# Shaping a nanobody against a DUF4189 protein

The target, a DUF4189 domain-containing protein from Pseudomonadota: MFRFLFLFYIFISISYGSDQKGNTFIQQLLEWNIDYKKLDKFKSGAGCMPKNKSKYEALGLSYNLADINYAKKIALQGCEQMKKKNKILNECNCEIIFINNHFVTKE

The starting nanobody (VHH): QVQLVESGGGPVEAGGSLRLSCAASGRTFSIQSMAWFRQAPGKEREFLSVLFLGLEAPSIADSVKGRFTMSRDPAKITVYLQMNGLKPEDTAVYYCAALRSPPNAIYLGLRGFDDWGQGTQVTVSS

Predicted starting complex, target first:
Amino acid sequence: MFRFLFLFYIFISISYGSDQKGNTFIQQLLEWNIDYKKLDKFKSGAGCMPKNKSKYEALGLSYNLADINYAKKIALQGCEQMKKKNKILNECNCEIIFINNHFVTKE
Amino acid sequence: QVQLVESGGGPVEAGGSLRLSCAASGRTFSIQSMAWFRQAPGKEREFLSVLFLGLEAPSIADSVKGRFTMSRDPAKITVYLQMNGLKPEDTAVYYCAALRSPPNAIYLGLRGFDDWGQGTQVTVSS
């Protein structure tokens, strides 16, 4: 019983955190009238959320590309460009958030 | 280099309409989004709308939603801002801006537009 409760607690914590970042990405794009889930693949999204913030302050995404590795590269480059332009270089790191429609889970 | 030229500003009576145009020239193949901003005297620059040229629908700021619409010429890199129901508080210099990115890429942030026009004055009389 104790071992199952411990594993269940860890799983819930990881899933909960991952869903918040993914939902924030989708909702911020919808504020810009971009429906990420309807964009054609191959596609990827990357973002930078400073530690004390509840929103991404730099975002990059790619869509309708022929290669997923290139799609990921373009998304990350966009996030890094916007970090520089918004002067937030040291407040967060750009991370892949979506690969196609799959949210990237970190453990 | 990209050059942006706004036109269509001028005096207008309250309740009236204006259509602003922004024509892009130069190395326009690198432009993936175009936006409208305005700045009233003594105020900070305000975002109004953005069109991501690879997508069909623009994003419009809540403050002007229902009165302003953004569109583009399908044949060239020209965007429009249709302004209806104009009020004295809409008096400002209106600016066009462009953001460069690779094809099929969208970069988001309120800062970091690469190219700006000189602006066009809109003056709404009561």
């Amino acid at each position: 019983m104790f071992r199952f409760l411990f594993l269940f607690y860890i799983f819930i914590s990881i899933s909960y955190g991952s869903d918040q970042k993914g939902n924030t990405f989708i909702q911020q794009l919808l504020e810009w009238n971009i429906d990420y889930k309807k964009l054609d693949k191959f596609k990827s999204g990357a973002g930078c959320m400073p530690k004390n913030k509840s929103k991404y302050e730099a975002l990059g995404l790619s869509y309708n590309l022929a290669d997923i590795n290139y799609a990921k590269k373009i998304a990350l480059q966009g996030c890094e460009q916007m970090k520089k332009k918004n002067k937030i270089l040291n407040e967060c790191n750009c991370e892949i958030i979506f690969i196609n429609n799959h949210f990237v889970t970190k453990e | 280099q990209v050059q942006l030229v706004e036109s269509g500003g001028g005096p207008v009576e309250a309740g009236g309409s204006l259509r602003l145009s922004c024509a892009a020239s130069g190395r326009t193949f690198s432009i993936q989004s175009m936006a409208w901003f305005r700045q009233a005297p003594g105020k900070e620059r305000e975002f109004l709308s953005v069109l991501f040229l690879g997508l069909e629908a623009p994003s419009i700021a809540d403050s002007v939603k229902g009165r302003f619409t953004m569109s583009r010429d399908p044949a060239k890199i020209t965007v429009y801002l249709q302004m209806n129901g104009l009020k004295p508080e809409d008096t400002a210099v209106y600016y066009c801006a462009a953001l460069r990115s690779p094809p099929n890429a969208i970069y988001l942030g309120l800062r970091g537009f690469d190219d700006w026009g000189q602006g066009t004055q809109v003056t709404v009389s009561s």

The site on the target has a hydrophobic patch around Trp32 and Ile34, a strand from Leu59 leading into Tyr63, and a helix carrying Ile74, Met82 and Lys85. The binder's CDR2 loop meets the patch. Its CDR3 loop forms backbone hydrogen bonds with target Leu59, Leu61 and Tyr63, and spreads side chains toward both patch and helix.

All structures and outcomes here are computed predictions, and none has been measured. Residues are numbered sequentially along each chain, with no antibody numbering scheme. Every mutation is in the binder, and each mutant is made from and compared with the best design so far.

## The target's Trp32 patch and helix

What does V50Q do beside the target's Trp32? It is predicted to weaken binding greatly. Gln50 in CDR2 still rests against Trp32, as valine does, but binder Leu55 loses target Tyr63 and binder Tyr107 loses target Gln81. A longer side chain with a polar amide probably suits this spot by the indole ring less well than a compact hydrocarbon.

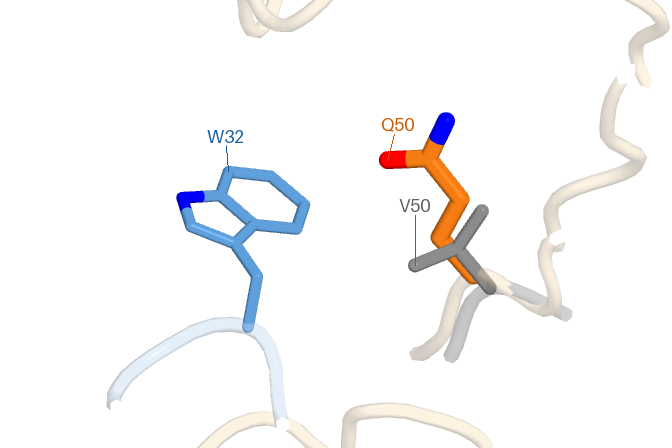
V50Q beside target Trp32, with the old side chain in gray, the new one in orange and the target in blue. Here and below, any dashes link polar atoms that lie close in one sampled model; the description keeps to bonds found in a majority of the models.

How does F52I+G54N+A57F+G112D fare? Binding is predicted to diminish sharply. In CDR2, Asn54 gains a hydrogen bond to target Tyr63 and Phe57 leans on target Asn33, but Ile52 gives up phenylalanine's contact with target Trp32 and only grazes Ile34. In CDR3, Asp112 touches target Lys85 without the backbone hydrogen bond that glycine makes. Binder Phe47, Leu55 and Pro102 also lose contacts. The losses seem to outweigh the gains, though no single mutation can be blamed.

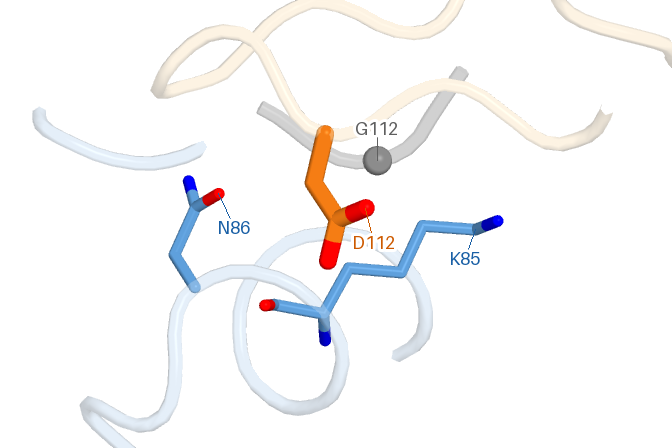
G112D with target Lys85 and Asn86.

What follows from Y107L, where CDR3 meets the helix? This mutation is predicted to weaken binding by a wide margin. Leucine reaches the same target residues as tyrosine, Gly78, Gln81 and Met82, but binder Phe47 loses target Trp32 and binder Pro102 loses target Ile74. A glycine leaves a shallow hollow on a helix, and a broad ring may cover it better than a branched side chain.

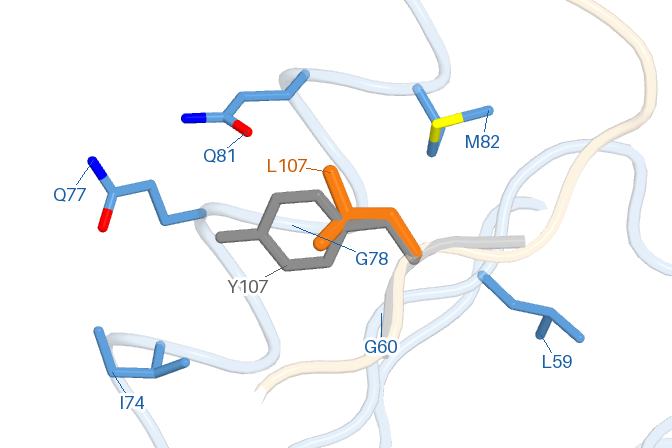
Y107L near target Ile74, Gly78, Gln81 and Met82.

And F52Y+S59L+P102N+L108F? The combination is predicted to diminish binding severely, and the mutant cannot be placed reliably on the target. Before the change, binder Phe52 and Ser59 touch target Trp32, Pro102 touches target Ile74, and Leu108 nestles among target Leu29, Trp32, Ile34 and Leu59. Larger side chains might crowd the patch, but there are no dependable new contacts to confirm this. The starting nanobody remains the best design so far.

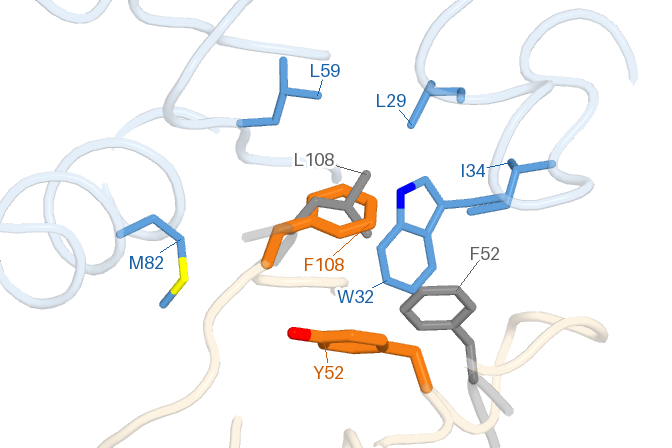
L108F and F52Y with target Leu29, Trp32, Ile34, Leu59 and Met82.

## Around the target's Asn33 and Tyr63

What happens when A57G removes a methyl group from CDR2? Binding is predicted to weaken. Alanine just brushes target Asn33, whereas glycine has no lasting contact, and binder Pro102 loses target Ile74. The missing methyl or a looser backbone could be responsible.

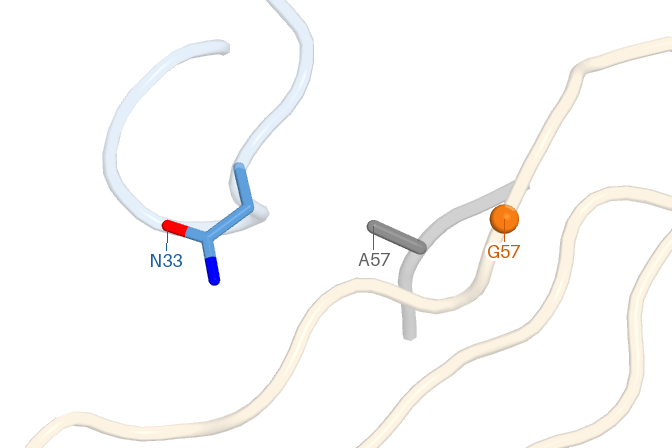
A57G next to target Asn33.

What about A57I at the same position? It is predicted to strengthen binding, and this mutant becomes the best design so far. Isoleucine settles against target Asn33, which alanine hardly reaches. Together with the glycine result, this suggests a small gap that a branched aliphatic side chain can fill.

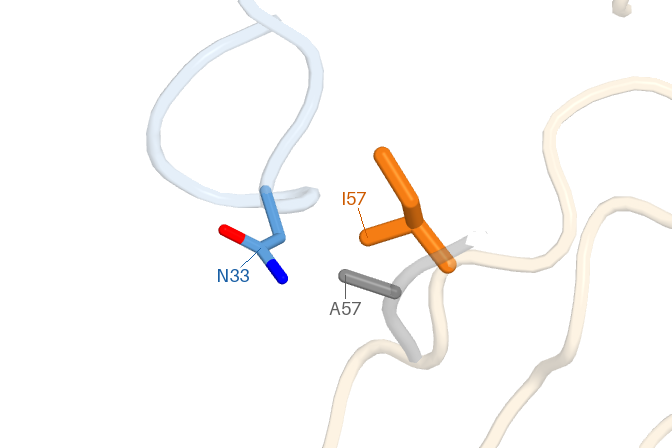
A57I next to target Asn33.

How does CDR3 respond to N104V? The mutation is predicted to weaken binding drastically, and no trustworthy arrangement of the complex emerges. Binder Asn104 pairs its backbone with that of target Tyr63 and lies against Tyr63 and Leu65. Valine branches close to the backbone and may resist the shape this pairing needs, although that is only an inference.

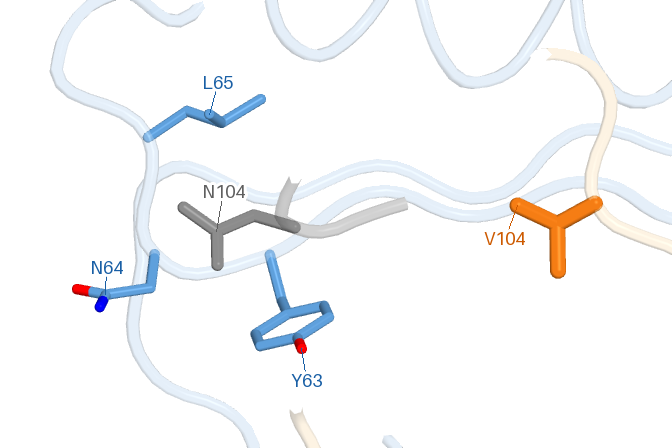
N104V laid onto the earlier design's pose, with target Tyr63, Asn64 and Leu65.

What does S59G do in CDR2? It is predicted to diminish binding greatly. Serine rests on target Trp32, while glycine only skims Asn33. The interface rearranges: binder Tyr107, Leu110 and Phe113 pick up contacts, but Pro102 leaves target Ile74 and Gly112 loses its hydrogen bond to target Lys85. Having a side chain here may help seat the binder.

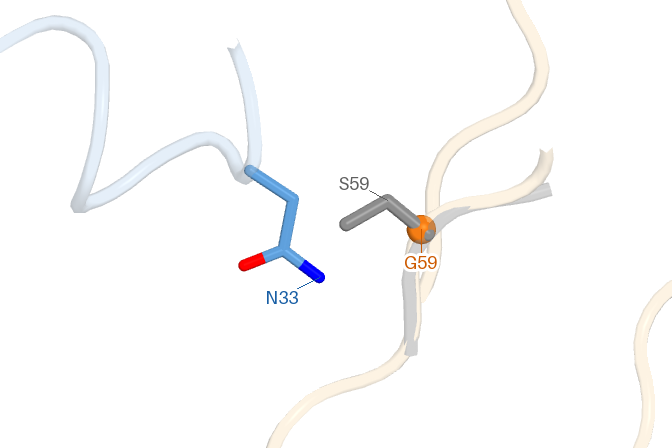
S59G near target Asn33, with the old binder laid onto the new pose.

What comes of adding a hydroxyl to CDR3 with A105S? This is predicted to boost binding, and it joins A57I in the best design so far. Alanine and serine both make only glancing contact with target Leu61, Ser62, Tyr63 and Ile74, so the contacts do not explain the gain.

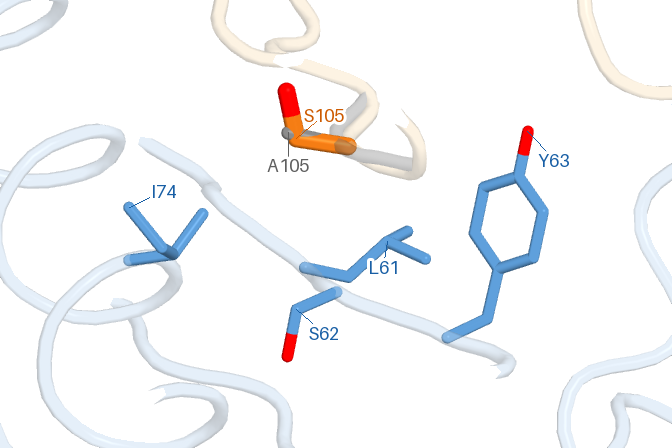
A105S among target Leu61, Ser62, Tyr63 and Ile74.

How does N104G fare next door? Binding is predicted to weaken steeply. Glycine keeps the backbone hydrogen bond to target Tyr63 but lacks asparagine's snug contact with Tyr63 and Leu65. Binder Leu55 gains target Ile34, while Phe47 loses target Trp32. Backbone pairing alone appears insufficient, and the side chain probably adds surface contact or steadies the loop.

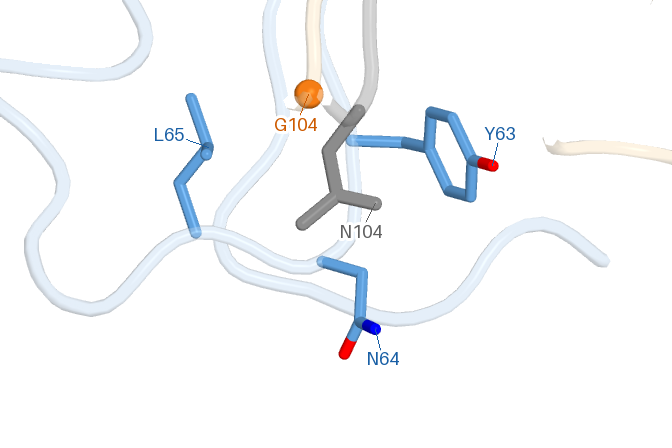
N104G with target Tyr63, Asn64 and Leu65.

## The target's Met82, Lys85 and Asn86

What does P58V+S101A+G109T+L110R do across CDR2 and CDR3? The set is predicted to strengthen binding, and all of it is carried forward. Where binder Gly109 only grazes the target, Thr109 lies against Met82 and hydrogen-bonds to Asn86, a natural match for a side chain with both methyl and hydroxyl groups. Val58 keeps proline's backbone hydrogen bond to target Asn33, Arg110 takes leucine's place on target Trp32, and position 101 still has no regular partner.

Elsewhere, binder Ile57, Leu99 and Tyr107 gain target Ile34, Lys85 and Ile74 respectively, while Phe47 loses target Trp32. Thr109 is a plausible contributor, but this mutant cannot separate the effects of its mutations.

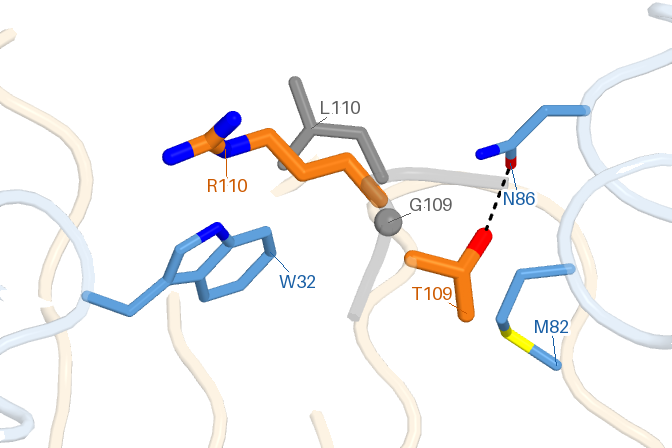
G109T and L110R with target Trp32, Met82 and Asn86.

What happens when D114T removes a charge from CDR3? It is predicted to diminish binding. Aspartate forms a salt bridge with target Lys85, whereas neutral threonine merely brushes Gln81 and Lys85. Binder Leu99 and Arg111 lose helix contacts too, and Tyr107 trades target Ile74 for Gln81. The charge pair likely helps hold the loop against the helix.

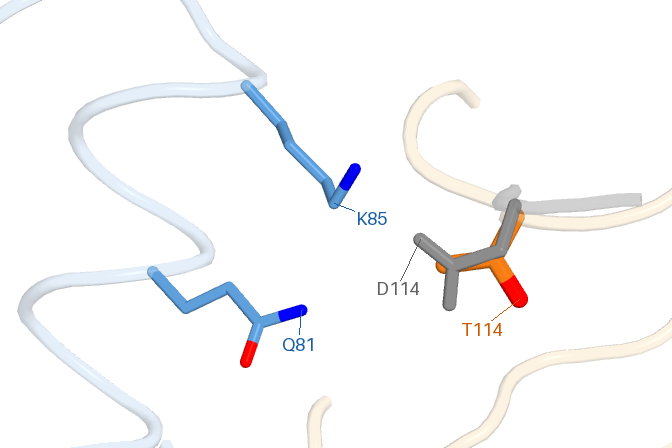
D114T facing target Gln81 and Lys85.

And I57T+V58T+L99V+R111D? Together they are predicted to weaken binding. Thr58 keeps the backbone hydrogen bond to target Asn33, but Thr57 loses isoleucine's close fit to target Asn33 and Ile34. Val99 falls short of target Met82 and Lys85, and Tyr107 lets go of target Ile74. Asp111 removes a positive charge from beside target Lys87, yet scarcely reaches Asn86, which arginine lies against. Any electrostatic relief seems outweighed by the contacts lost across the set.

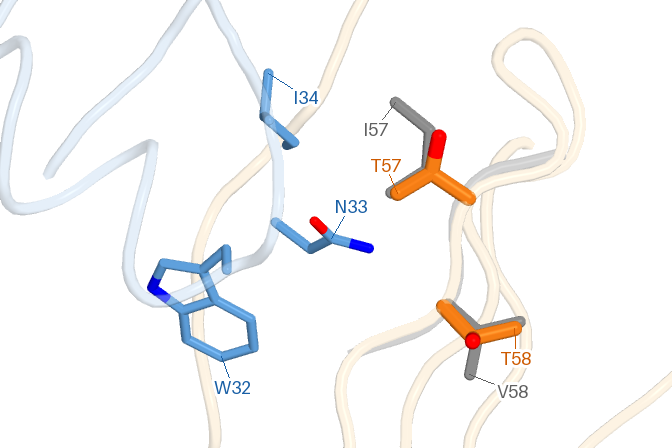
I57T and V58T with target Trp32, Asn33 and Ile34.

## Side chains facing the target's Trp32 and Tyr63

How does S59V compare? It is predicted to leave binding about the same, so serine stays. Valine keeps the contact with target Trp32 and adds Asn33, while binder Gly112 loses its hydrogen bond to target Lys85. These changes may cancel. Set beside glycine, the result suggests that a small side chain matters here more than the hydroxyl does.

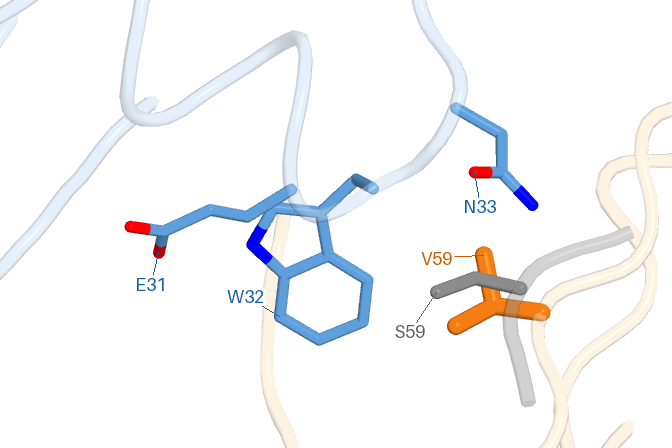
S59V with target Glu31, Trp32 and Asn33.

What if R110L restores the starting residue? Binding is predicted to diminish. Both side chains lie on target Trp32, but with leucine, binder Tyr107 shifts from target Ile74 to Gln81 and Leu108 loses its backbone pairing with target Leu59. This isolates Arg110 as useful in the current design. Its positive guanidinium group may interact favorably with the indole ring, or help position the loop.

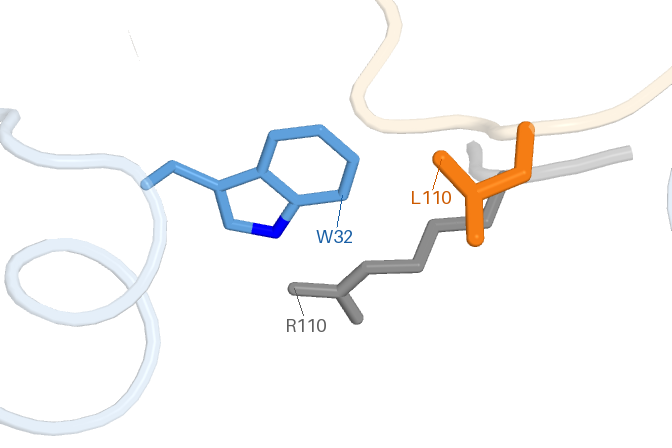
R110L against target Trp32.

What does a large ring do in N104W? The mutation is predicted to weaken binding. Tryptophan retains asparagine's contacts with target Tyr63 and Leu65 and adds Asn64. Despite small gains elsewhere, binder Ile57 and Ile106 lose target Ile34, and Tyr107 loses its hydrogen bond to the backbone of target Ile74. The extra bulk may be accommodated at the expense of the wider fit.

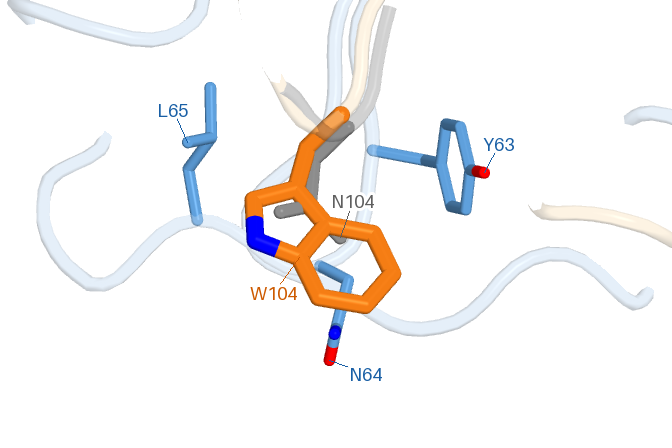
N104W with target Tyr63, Asn64 and Leu65.

How does F52Y behave on its own? It is predicted to diminish binding. Tyrosine sits on target Trp32 and Ile34 just as phenylalanine does, and the only other change is that binder Arg111 is no longer close to target Lys87. The contacts do not explain the result, though a hydroxyl may be costly to bury in this hydrophobic patch.

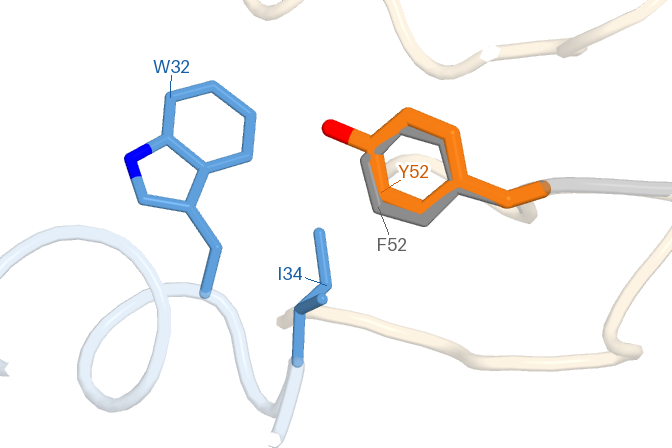
F52Y beside target Trp32 and Ile34.

What results from E56D+N104G+R110L+R111D? Binding is predicted to weaken. Binder position 56 has no lasting target contact with either acid. Gly104 keeps only its backbone hydrogen bond to target Tyr63, Leu110 stays on target Trp32, and Asp111 just skims target Lys85 and Asn86. As with R110L alone, Tyr107 loses target Ile74 and Leu108 loses its pairing with target Leu59. N104G and R110L are each unfavorable singly and probably contribute, while the effects of the aspartates remain unresolved.

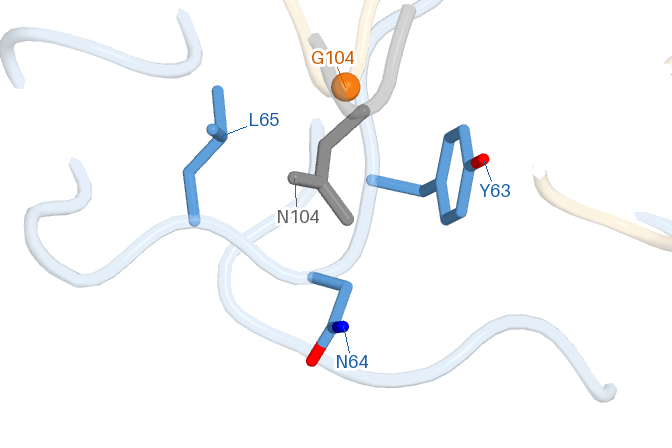
N104G beside target Tyr63, Asn64 and Leu65.

## The whole interface

The best design overall carries A57I+P58V+S101A+A105S+G109T+L110R. Together these mutations are predicted to strengthen binding greatly over the start, and the interface is modelled with confidence.

Its sequence: QVQLVESGGGPVEAGGSLRLSCAASGRTFSIQSMAWFRQAPGKEREFLSVLFLGLEIVSIADSVKGRFTMSRDPAKITVYLQMNGLKPEDTAVYYCAALRAPPNSIYLTRRGFDDWGQGTQVTVSS

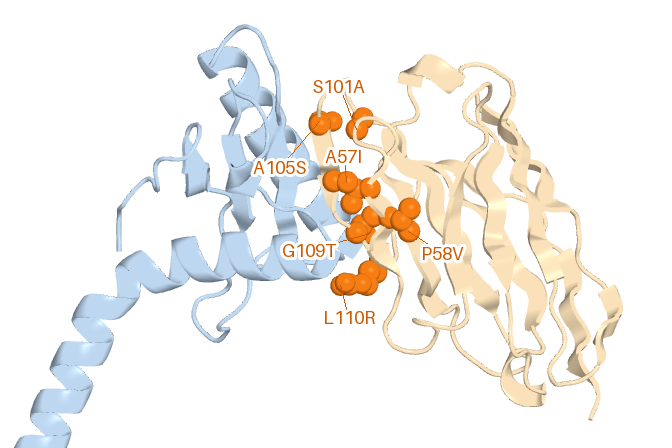
The final complex, with the target in pale blue, the binder in pale orange and the side chains that differ from the start as orange spheres.

## What this target wants from a binder

Around the target's Trp32, Asn33 and Ile34, the predictions favor a close, mostly hydrophobic cover. The binder supplies compact valine at 50, phenylalanine at 52, isoleucine at 57 and a small side chain, serine or valine, at 59. At 110, arginine is preferred to leucine.

Along the target's strand, the favored design pairs the backbones of binder Asn104, Ile106 and Leu108 with target Tyr63, Leu61 and Leu59, while the aliphatic side chains reach into the patch. Asparagine does better at 104 than every replacement tried, and serine does better than alanine at 105 for reasons the contacts leave open.

Against the helix, the predictions favor an aromatic Tyr107 over target Gly78 and an acidic Asp114 opposite target Lys85. Binder Leu99 and Thr109 also meet the helix, although neither is tested alone.

The predictions argue against glycine at binder positions 57, 59 and 104, added polar groups at 50 and 52, valine or tryptophan at 104, and giving up the ring at 107 or the charge at 114. They also suggest judging a mutation across the whole interface, since a new local contact can come with losses elsewhere.